The target was the putative pre-16S rRNA nuclease from Pelagibacter ubique.

Target sequence: MITIEDFKIKHTNKVRFIGLDLGSKRIGVSICDERQSIATPFKTINKTNTNELIDELKIIIKDNNIGGIIVGNPVNMDGSLGRSAQSVNDVASNISKSIDLPVILWDERLSTVGAFNLSSLLDVNVSKRVKTIDQNAAAFILQGAIDFLNN

Starting minibinder sequence: MSKVLKRVLELVDEGLRKRQSDLLDLPYEDLDAEEVKRELERRYGVKVELEFLENLGIKLKMYRFRYNGLYVVVVLYEQNGRIVFIFNAFPAR

Predicted starting complex, target first:
């Protein structure tokens, strides 16, 4: 896995990114356009094991000109890692080892923290989500990341 | 003003006040994209850039503006008979 800064430095040609919302049983998948301007829901994968997830991702990557993978990182707003974040890191590491593309973890706090407080001790960002299909959650993640990269 | 448009404006207010990203489903309404743009401009005293985008058959409206040191992005699109609302804000560069 690489940092978002390293991902930004690696010049992206006209390729799409996918966003992943890694649930325990279901994986939300989103995809952006080739200009990396807008993320939309794509599909939900029912995870039976990590190898089957990786096989499905390889098909998506080949079929859609994917040049990078952005994985949502469910960090607590105080900066601590919850139990879900530890599991997400394990799956993302396996993806990174198996798929020869840049894989980054996207921290939702980066999208809404003011410049004065982003690196400070005060974390006030709280993401709200209506109950929705997993693909929409993945689109939310990917949109936040590409908006960050393009600003 | 329609109930859905009023709700969109309230959600943008909340996001700006709380400095908080947001993802919500709203009741479907055929919102006039230019009216949304005008209401955001009136409410915040800013220029709003409206862009119509399409990705994999999904048509989206993206509203971008700068307000109080933030770069704000609002996305609206229809899915499954409802409106998906996305709000993000970043420190302005």
């Amino acid at each position: 896995m690489i940092t978002i800064e390293d991902f930004k430095i690696k010049h992206t040609n006209k390729v799409r990114f996918i966003g992943l919302d890694l649930g325990s049983k279901r994986i939300g998948v989103s995809i952006c356009d080739e200009r990396q301007s807008i993320a939309t829901p794509f599909k939900t994968i029912n995870k039976t094991n990590t190898n089957e997830l990786i096989d499905e991702l390889k098909i998506i990557i080949k079929d859609n000109n994917i040049g990078g993978i952005i994985v949502g990182n469910p960090v607590n707003m105080d900066g601590s890692l919850g139990r879900s974040a530890q599991s997400v890191n394990d799956v993302a590491s396996n993806i990174s080892k198996s798929i020869d593309l840049p894989v980054i973890l996207w921290d939702e706090r980066l999208s809404t923290v003011g410049a004065f407080n982003l690196s400070s001790l005060l974390d006030v960002n709280v993401s709200k989500r209506v109950k929705t299909i997993d693909q929409n959650a993945a689109a939310f993640i990917l949109q936040g990341a590409i908006d960050f990269l393009n600003n | 003003m329609s109930k859905v448009l009023k709700r969109v404006l309230e959600l943008v207010d909340e996001g700006l006040r709380k400095r908080q990203s947001d993802l919500l489903d709203l009741p479907y309404e055929d919102l006039d994209a230019e009216e949304v743009k005008r209401e955001l401009e009136r409410r915040y005293g800013v220029k709003v850039e409206l862009e119509f985008l399409e990705n994999l058959g999904i048509k989206l409206k993206m509203y971008r503006f700068r307000y109080n040191g933030l770069y704000v992005v609002v996305v609206l699109y229809e899915q499954n008979g409802r409106i998906v609302f996305i709000f993000n804000a970043f420190p302005a560069r």

Every structure, gain, loss and tie below was computed rather than measured.

The first variant, p.Glu14Tyr/p.Asp25Gln/p.Tyr77Leu, altered the binder's first helix and strands 1 and 4. The start had no reliable placement on the target, so the old contacts were unknown. The triple mutation compromised predicted affinity. It could not be placed either, which left no structural explanation.

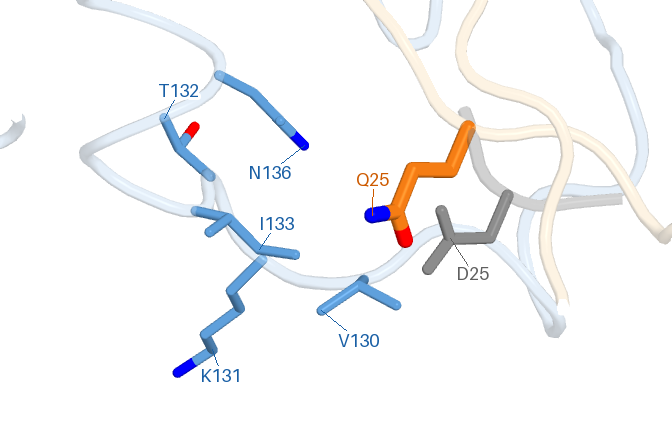
The p.Asp25Gln site near target Ile133 and Asn136, with the old side chain gray, the new one orange and target residues blue. Each close-up shows one of several predicted models, with close polar atoms joined by dashes; the discussion ignores those that don't recur across predictions.

Again from the start, p.Gln20Tyr/p.Glu51Leu replaced polar residues in a loop and strand 2. This variant was a weaker binder in the prediction. Its docking also stayed uncertain, and the start remained the incumbent.

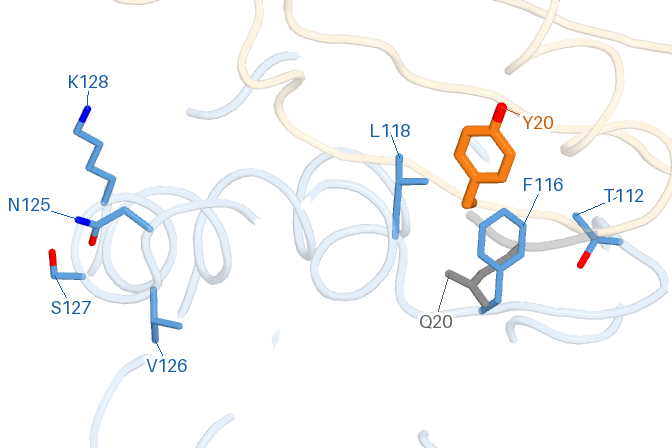
The p.Gln20Tyr site with target Asn125 and Ser127.

Next, p.Leu23Tyr/p.Val75Tyr/p.Phe90Ile changed hydrophobic residues on strands 1, 4 and 5. The combination improved predicted binding and became the incumbent. In the now well-defined complex, binder Tyr23 lay against target Val130, Ala137 and Phe140, and binder Ile90 against target Asp147 and Asn151. Binder Tyr75 touched target Ile38 and hydrogen-bonded to target Gln143 and Asp147. All three reached the interface, so none could take sole credit.

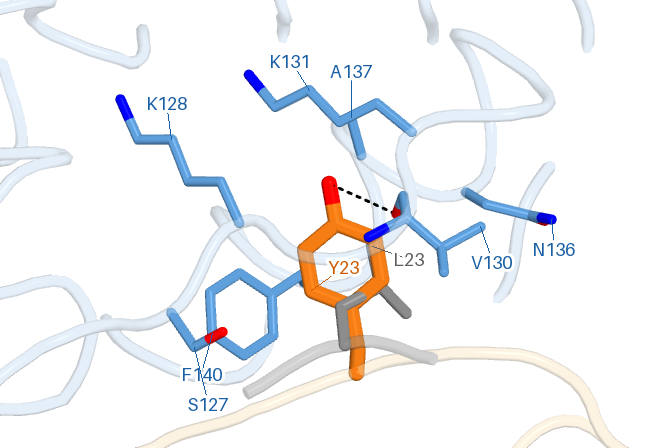
The p.Leu23Tyr site with target Val130, Ala137 and Phe140.

In p.Ser21Pro/p.Tyr23Leu/p.Ile90Phe, two of those substitutions were reversed. Binder Ser21 had touched target Phe140 and made backbone hydrogen bonds with target Asn125 and Ser127. The mutations spared modelled affinity, and the incumbent stayed. Proline, which lacks a backbone NH, lost those bonds but met target Thr112, Val126 and Phe140. Binder Leu23 paired its backbone with target Ser127 and Arg129, perhaps compensating, while phenylalanine kept isoleucine's partners.

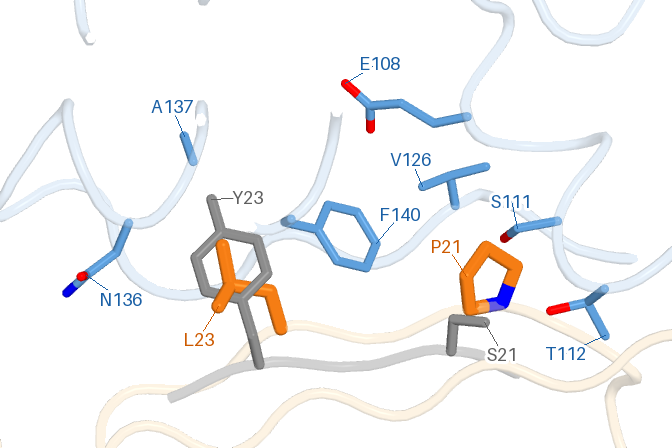
The p.Ser21Pro/p.Tyr23Leu sites with target Thr112, Val126 and Phe140.

Then came p.Asn55Val/p.Leu56Asp/p.Asn88Arg. Binder Asn55, on strand 2, had hydrogen-bonded to target Arg16 and Thr40 and to the backbone of target Ile31 and Ile38. The adjacent loop leucine had rested on target Ile31 and Phe42, and binder Asn88, on strand 5, had bonded to target Asp147. Set against the incumbent, this was a far weaker predicted binder. No dependable complex emerged; lost hydrogen bonds or a charge facing hydrophobic residues could each have contributed.

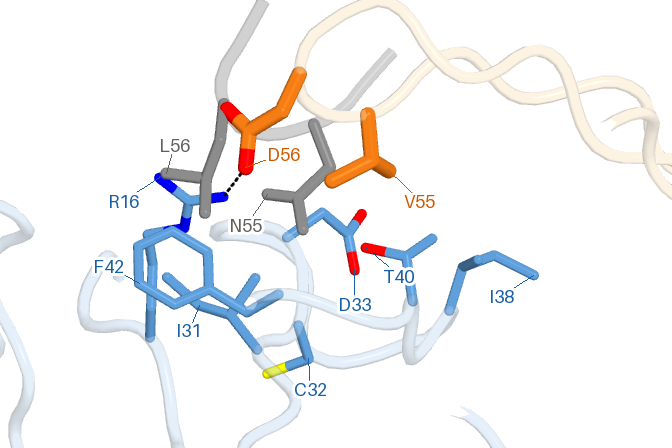
The p.Asn55Val/p.Leu56Asp sites with target Arg16, Ile31 and Phe42.

The pair p.Tyr23Val/p.Asn55Ser shortened both the residue over target Phe140 and that same asparagine. It greatly weakened computed binding. The binder lost its defined position, possibly because serine, although polar, was too short to bridge the amide's partners.

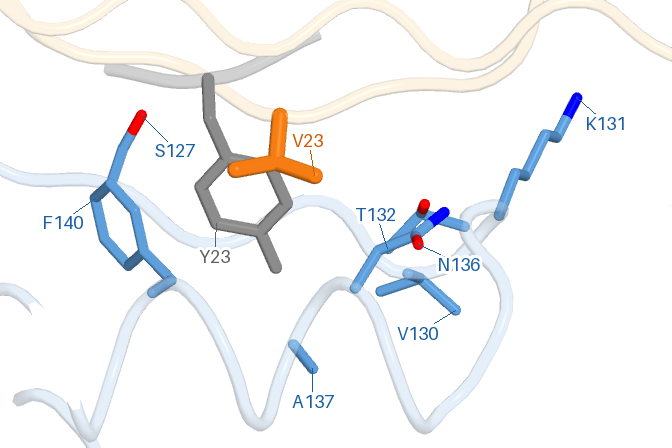
The p.Tyr23Val site with target Ala137 and Phe140.

On strand 4, p.Tyr75Leu/p.Tyr77Met replaced one tyrosine bonded to target Gln143 and Asp147 and another lying on target Pro41. The double mutation strongly boosted predicted affinity and was carried forward. Leucine touched only target Gln143, and methionine stayed on target Pro41. Binder Met62, Arg66 and Val84 gained contacts with target Ile38, Asn151 and Asn136, respectively. Slimmer side chains may have let the sheet seat better, outweighing the lost hydrogen bonds.

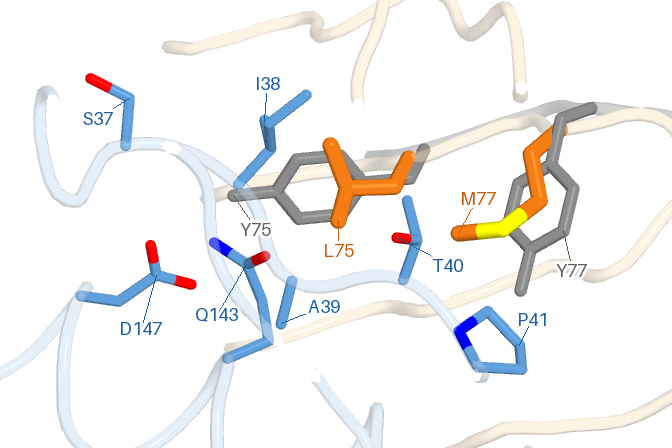
The p.Tyr75Leu/p.Tyr77Met sites with target Pro41, Gln143 and Asp147.

With p.Gln20Glu/p.Asn55Phe, a glutamine against target Asn125 and Ser127 turned acidic, and the asparagine bonded to target Arg16, Ile31 and Thr40 turned aromatic. The variant was modelled as a much weaker binder than the new incumbent. It had no trustworthy pose, plausibly because a phenyl ring could not replace the amide's hydrogen bonds.

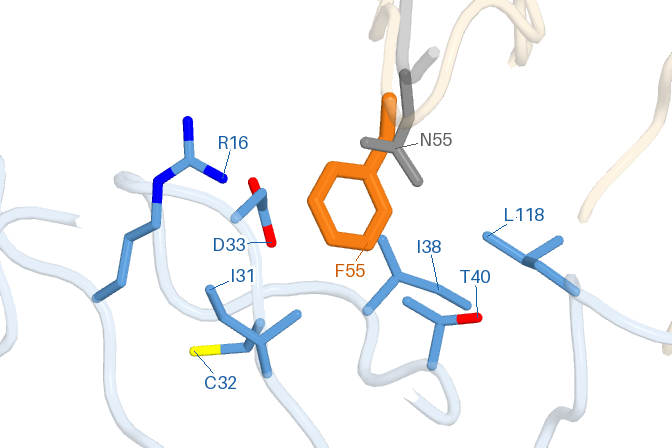
The p.Asn55Phe site with target Arg16 and Thr40, the old binder overlaid on the new pose.

The single substitution p.Tyr23Thr removed a ring that by then touched target Lys128, Thr132, Ala137 and Phe140. It had essentially no effect on predicted binding and was not kept. Threonine retained only target Phe140, while binder Arg19 gained a backbone bond to target Val113. The neighboring loop seemed able to adjust.

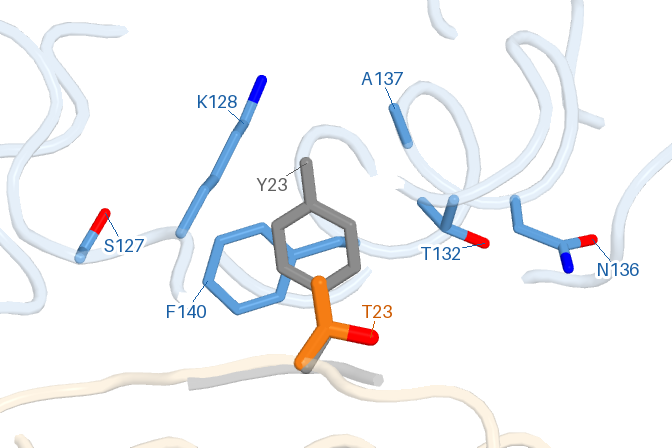
The p.Tyr23Thr site with target Thr132, Ala137 and Phe140.

Taken alone, p.Asn55Phe removed the amide linking target Arg16, Ile31 and Thr40. The mutation severely compromised computed affinity. Docking was again unresolved, so this substitution was damaging even without glutamate at binder position 20, probably through added bulk and lost hydrogen bonds.

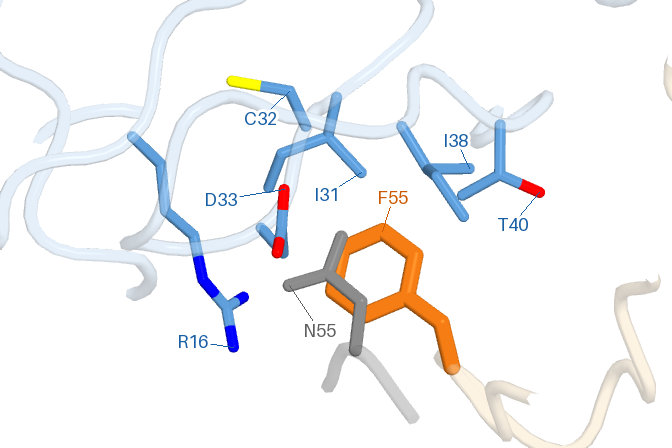
The p.Asn55Phe site with target Arg16, Ile31 and Thr40.

In p.Asp22Trp/p.Arg66His, the strand 1 aspartate had formed a salt bridge with target Arg129, and the strand 3 arginine a hydrogen bond with target Asn151. This variant was expected to bind more weakly than the incumbent. Tryptophan leaned on target Val130, and histidine found no consistent partner. The new packing apparently did not repay the polar losses.

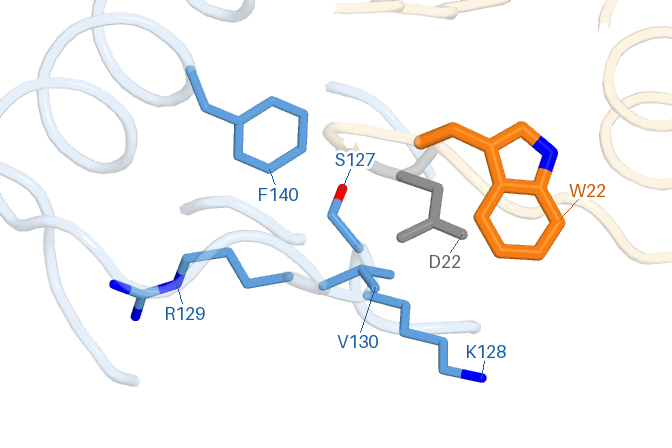
The p.Asp22Trp site with target Arg129 and Val130.

Next, p.Gln20Glu/p.Asn88His/p.Pro91Glu changed the loop glutamine, the asparagine bonded to target Asp147, and a strand 5 proline against target Ser111 and Thr112. Together they sharply weakened predicted binding. With no credible complex the cause stayed open, though disturbing strand 5 was a reasonable suspect.

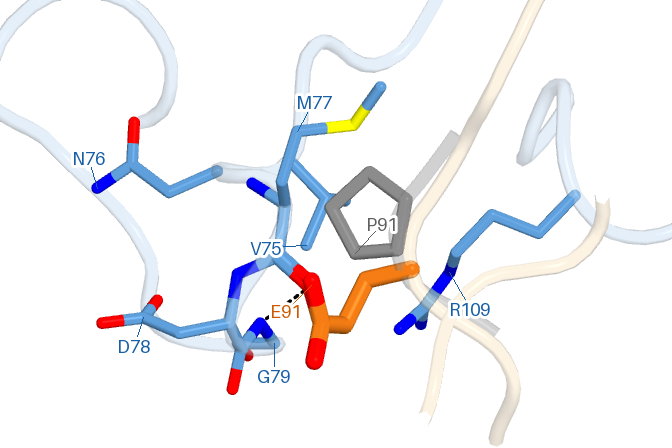
The p.Pro91Glu site with target Met77 and Arg109, the old binder overlaid on the new pose.

The substitutions p.Gln79Ser/p.Ile90Gln affected a strand 4 glutamine without lasting contacts and an isoleucine against target Ser111, Asp147 and Phe148. They heavily compromised modelled affinity. The binder could no longer be placed reliably. Putting a polar amide beside target Phe148 seemed the likelier cause, although it was not isolated.

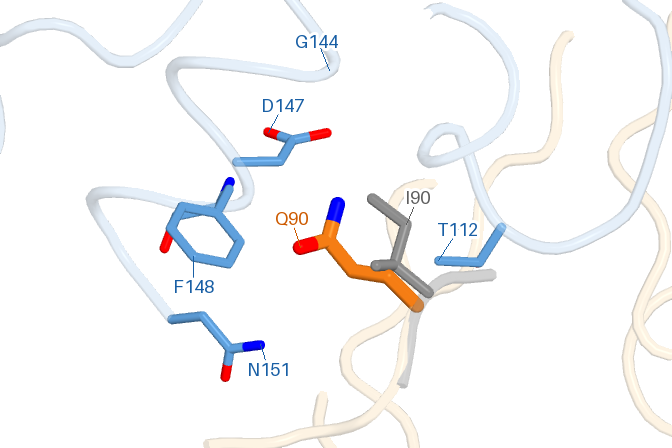
The p.Ile90Gln site with target Asp147 and Phe148, the old binder overlaid on the new pose.

With p.Tyr23Ala/p.Leu60Ala, the binder gave up its ring over target Phe140 and a strand 3 leucine on target Ile38. The variant was a roughly equivalent binder by prediction, so the incumbent stood. Binder Ala23 touched target Val130 and Phe140, while binder Ala60 only grazed target Ile38. Neither large side chain appeared essential.

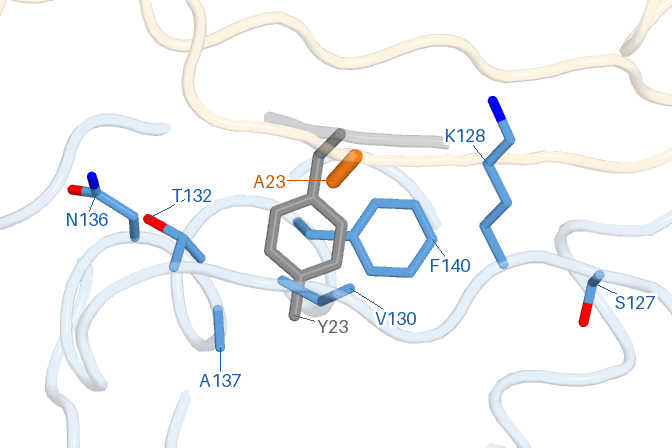
The p.Tyr23Ala site with target Val130 and Phe140.

The pair p.Gln20Leu/p.Asp22Asn altered residues lying along target Asn125, Ser127 and Arg129. It probably weakened predicted binding. Leucine moved to target Gly114 and Ala115. Asparagine bonded to the backbone of target Ala115 and Phe116 and held target Arg129 by a hydrogen bond instead of a salt bridge. The rearrangement also took binder Ser21 off target Phe140, which may have cancelled any gains.

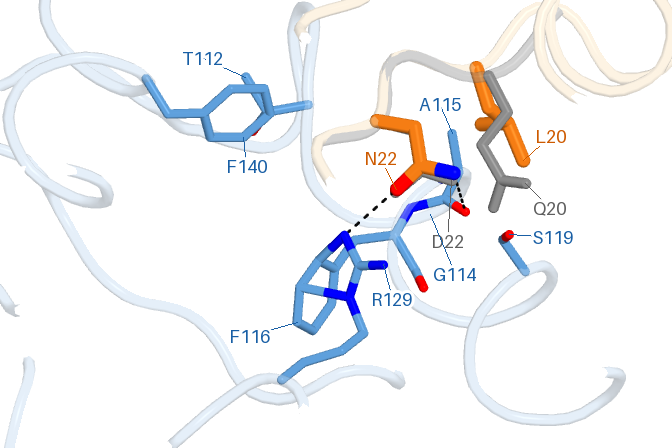
The p.Gln20Leu/p.Asp22Asn sites with target Ala115 and Arg129, the old binder overlaid on the new pose.

By itself, p.Ile90Tyr replaced the isoleucine beside target Asp147 and Phe148. The mutation cut computed affinity drastically. No clear pose remained. Since phenylalanine had been tolerated here in an earlier combination, the hydroxyl may have mattered more than the ring.

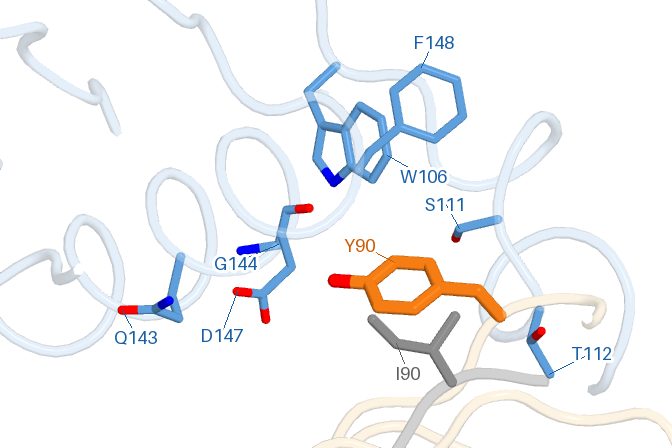
The p.Ile90Tyr site with target Ser111, Asp147 and Phe148.

Then p.Asn55Val exchanged the amide bonded to target Arg16, Ile31 and Thr40 for a nonpolar group of similar size. Against the incumbent, it was a far weaker predicted binder. The defined complex vanished again, suggesting that this site needed asparagine's hydrogen bonding as well as a suitable size.

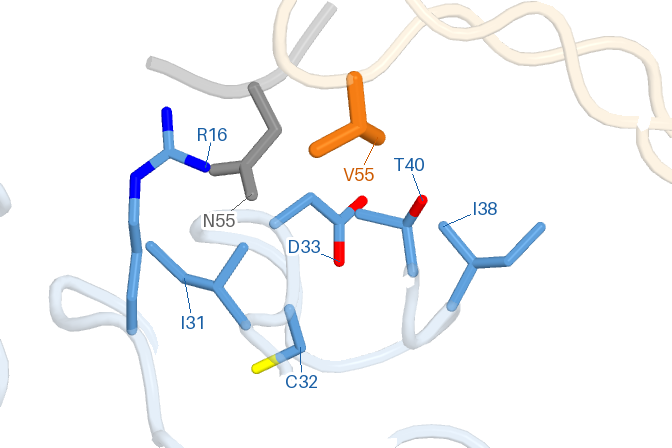
The p.Asn55Val site with target Arg16, Ile31 and Thr40.

On its own, p.Gln20Tyr replaced the loop glutamine touching target Asn125 and Ser127. It slightly improved modelled binding and became the incumbent. The tyrosine made no persistent target contact. Elsewhere, binder Leu56 reached target Arg16 and binder Met77 reached target Thr40, but salt bridges to target Arg129 were lost. The contacts did not clearly explain the gain.

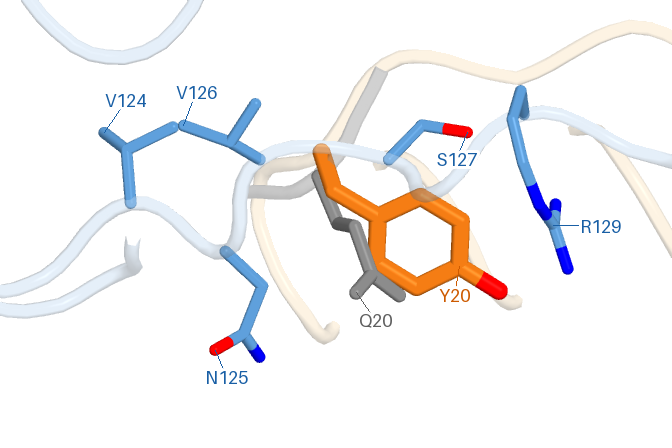
The p.Gln20Tyr site with target Asn125, Ser127 and Arg129.

In p.Tyr23Leu/p.Met62Lys/p.Ile90Phe, the tyrosine had covered target Thr132, Ala137 and Phe140, the strand 3 methionine target Ile38, and the isoleucine target Phe148 and Asn151. The mutations greatly compromised predicted affinity. The binder shifted: leucine met target Leu118, Leu121 and Leu122, lysine formed a salt bridge with target Asp147, and phenylalanine reached target Trp106 and Leu110. The leucine and phenylalanine had been tolerated together before, which cast suspicion on the new charge, though in a different background.

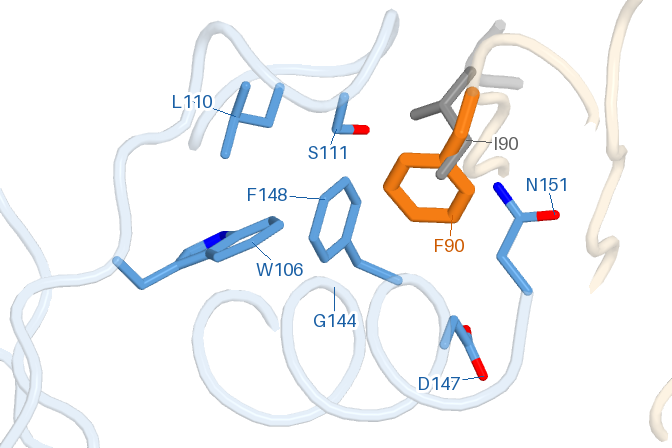
The p.Ile90Phe site with target Trp106 and Phe148, the old binder overlaid on the new pose.

The best design overall was p.Gln20Tyr/p.Leu23Tyr/p.Val75Leu/p.Tyr77Met/p.Phe90Ile, which had a confidently modelled interface and was predicted to bind far better than the start.

Final sequence: MSKVLKRVLELVDEGLRKRYSDYLDLPYEDLDAEEVKRELERRYGVKVELEFLENLGIKLKMYRFRYNGLYVVVLLMEQNGRIVFIFNAIPAR

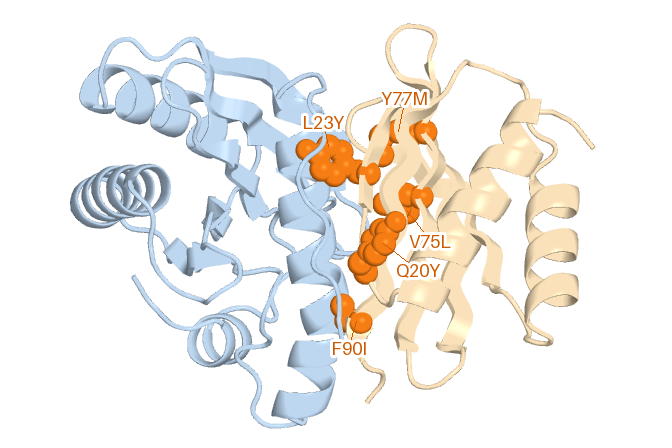
The final complex, with the target pale blue, the binder pale orange and side chains that differ from the start as orange spheres.

The predictions favored, most clearly, asparagine at binder position 55, hydrogen-bonded to target Arg16, Thr40 and the Ile31 backbone. They also favored a hydrophobic residue such as isoleucine at binder position 90, beside target Phe148, and the leucine and methionine pair over tyrosines at binder positions 75 and 77, facing target Gln143 and Pro41. Binder Leu56 and Met62, on hydrophobic target residues, and binder Asn88, bonded to target Asp147, looked worth keeping, although they were changed only in combinations. Binder Ile86 sat against target Ala139, Phe140 and Gln143 but was never varied.

Binder position 23 accepted large and small side chains, and tyrosine at 20 offered only a small edge. The binder changes to avoid were replacing Asn55, putting a polar group at 90 and, more tentatively, introducing charge against target Ile31, Ile38 or Phe42.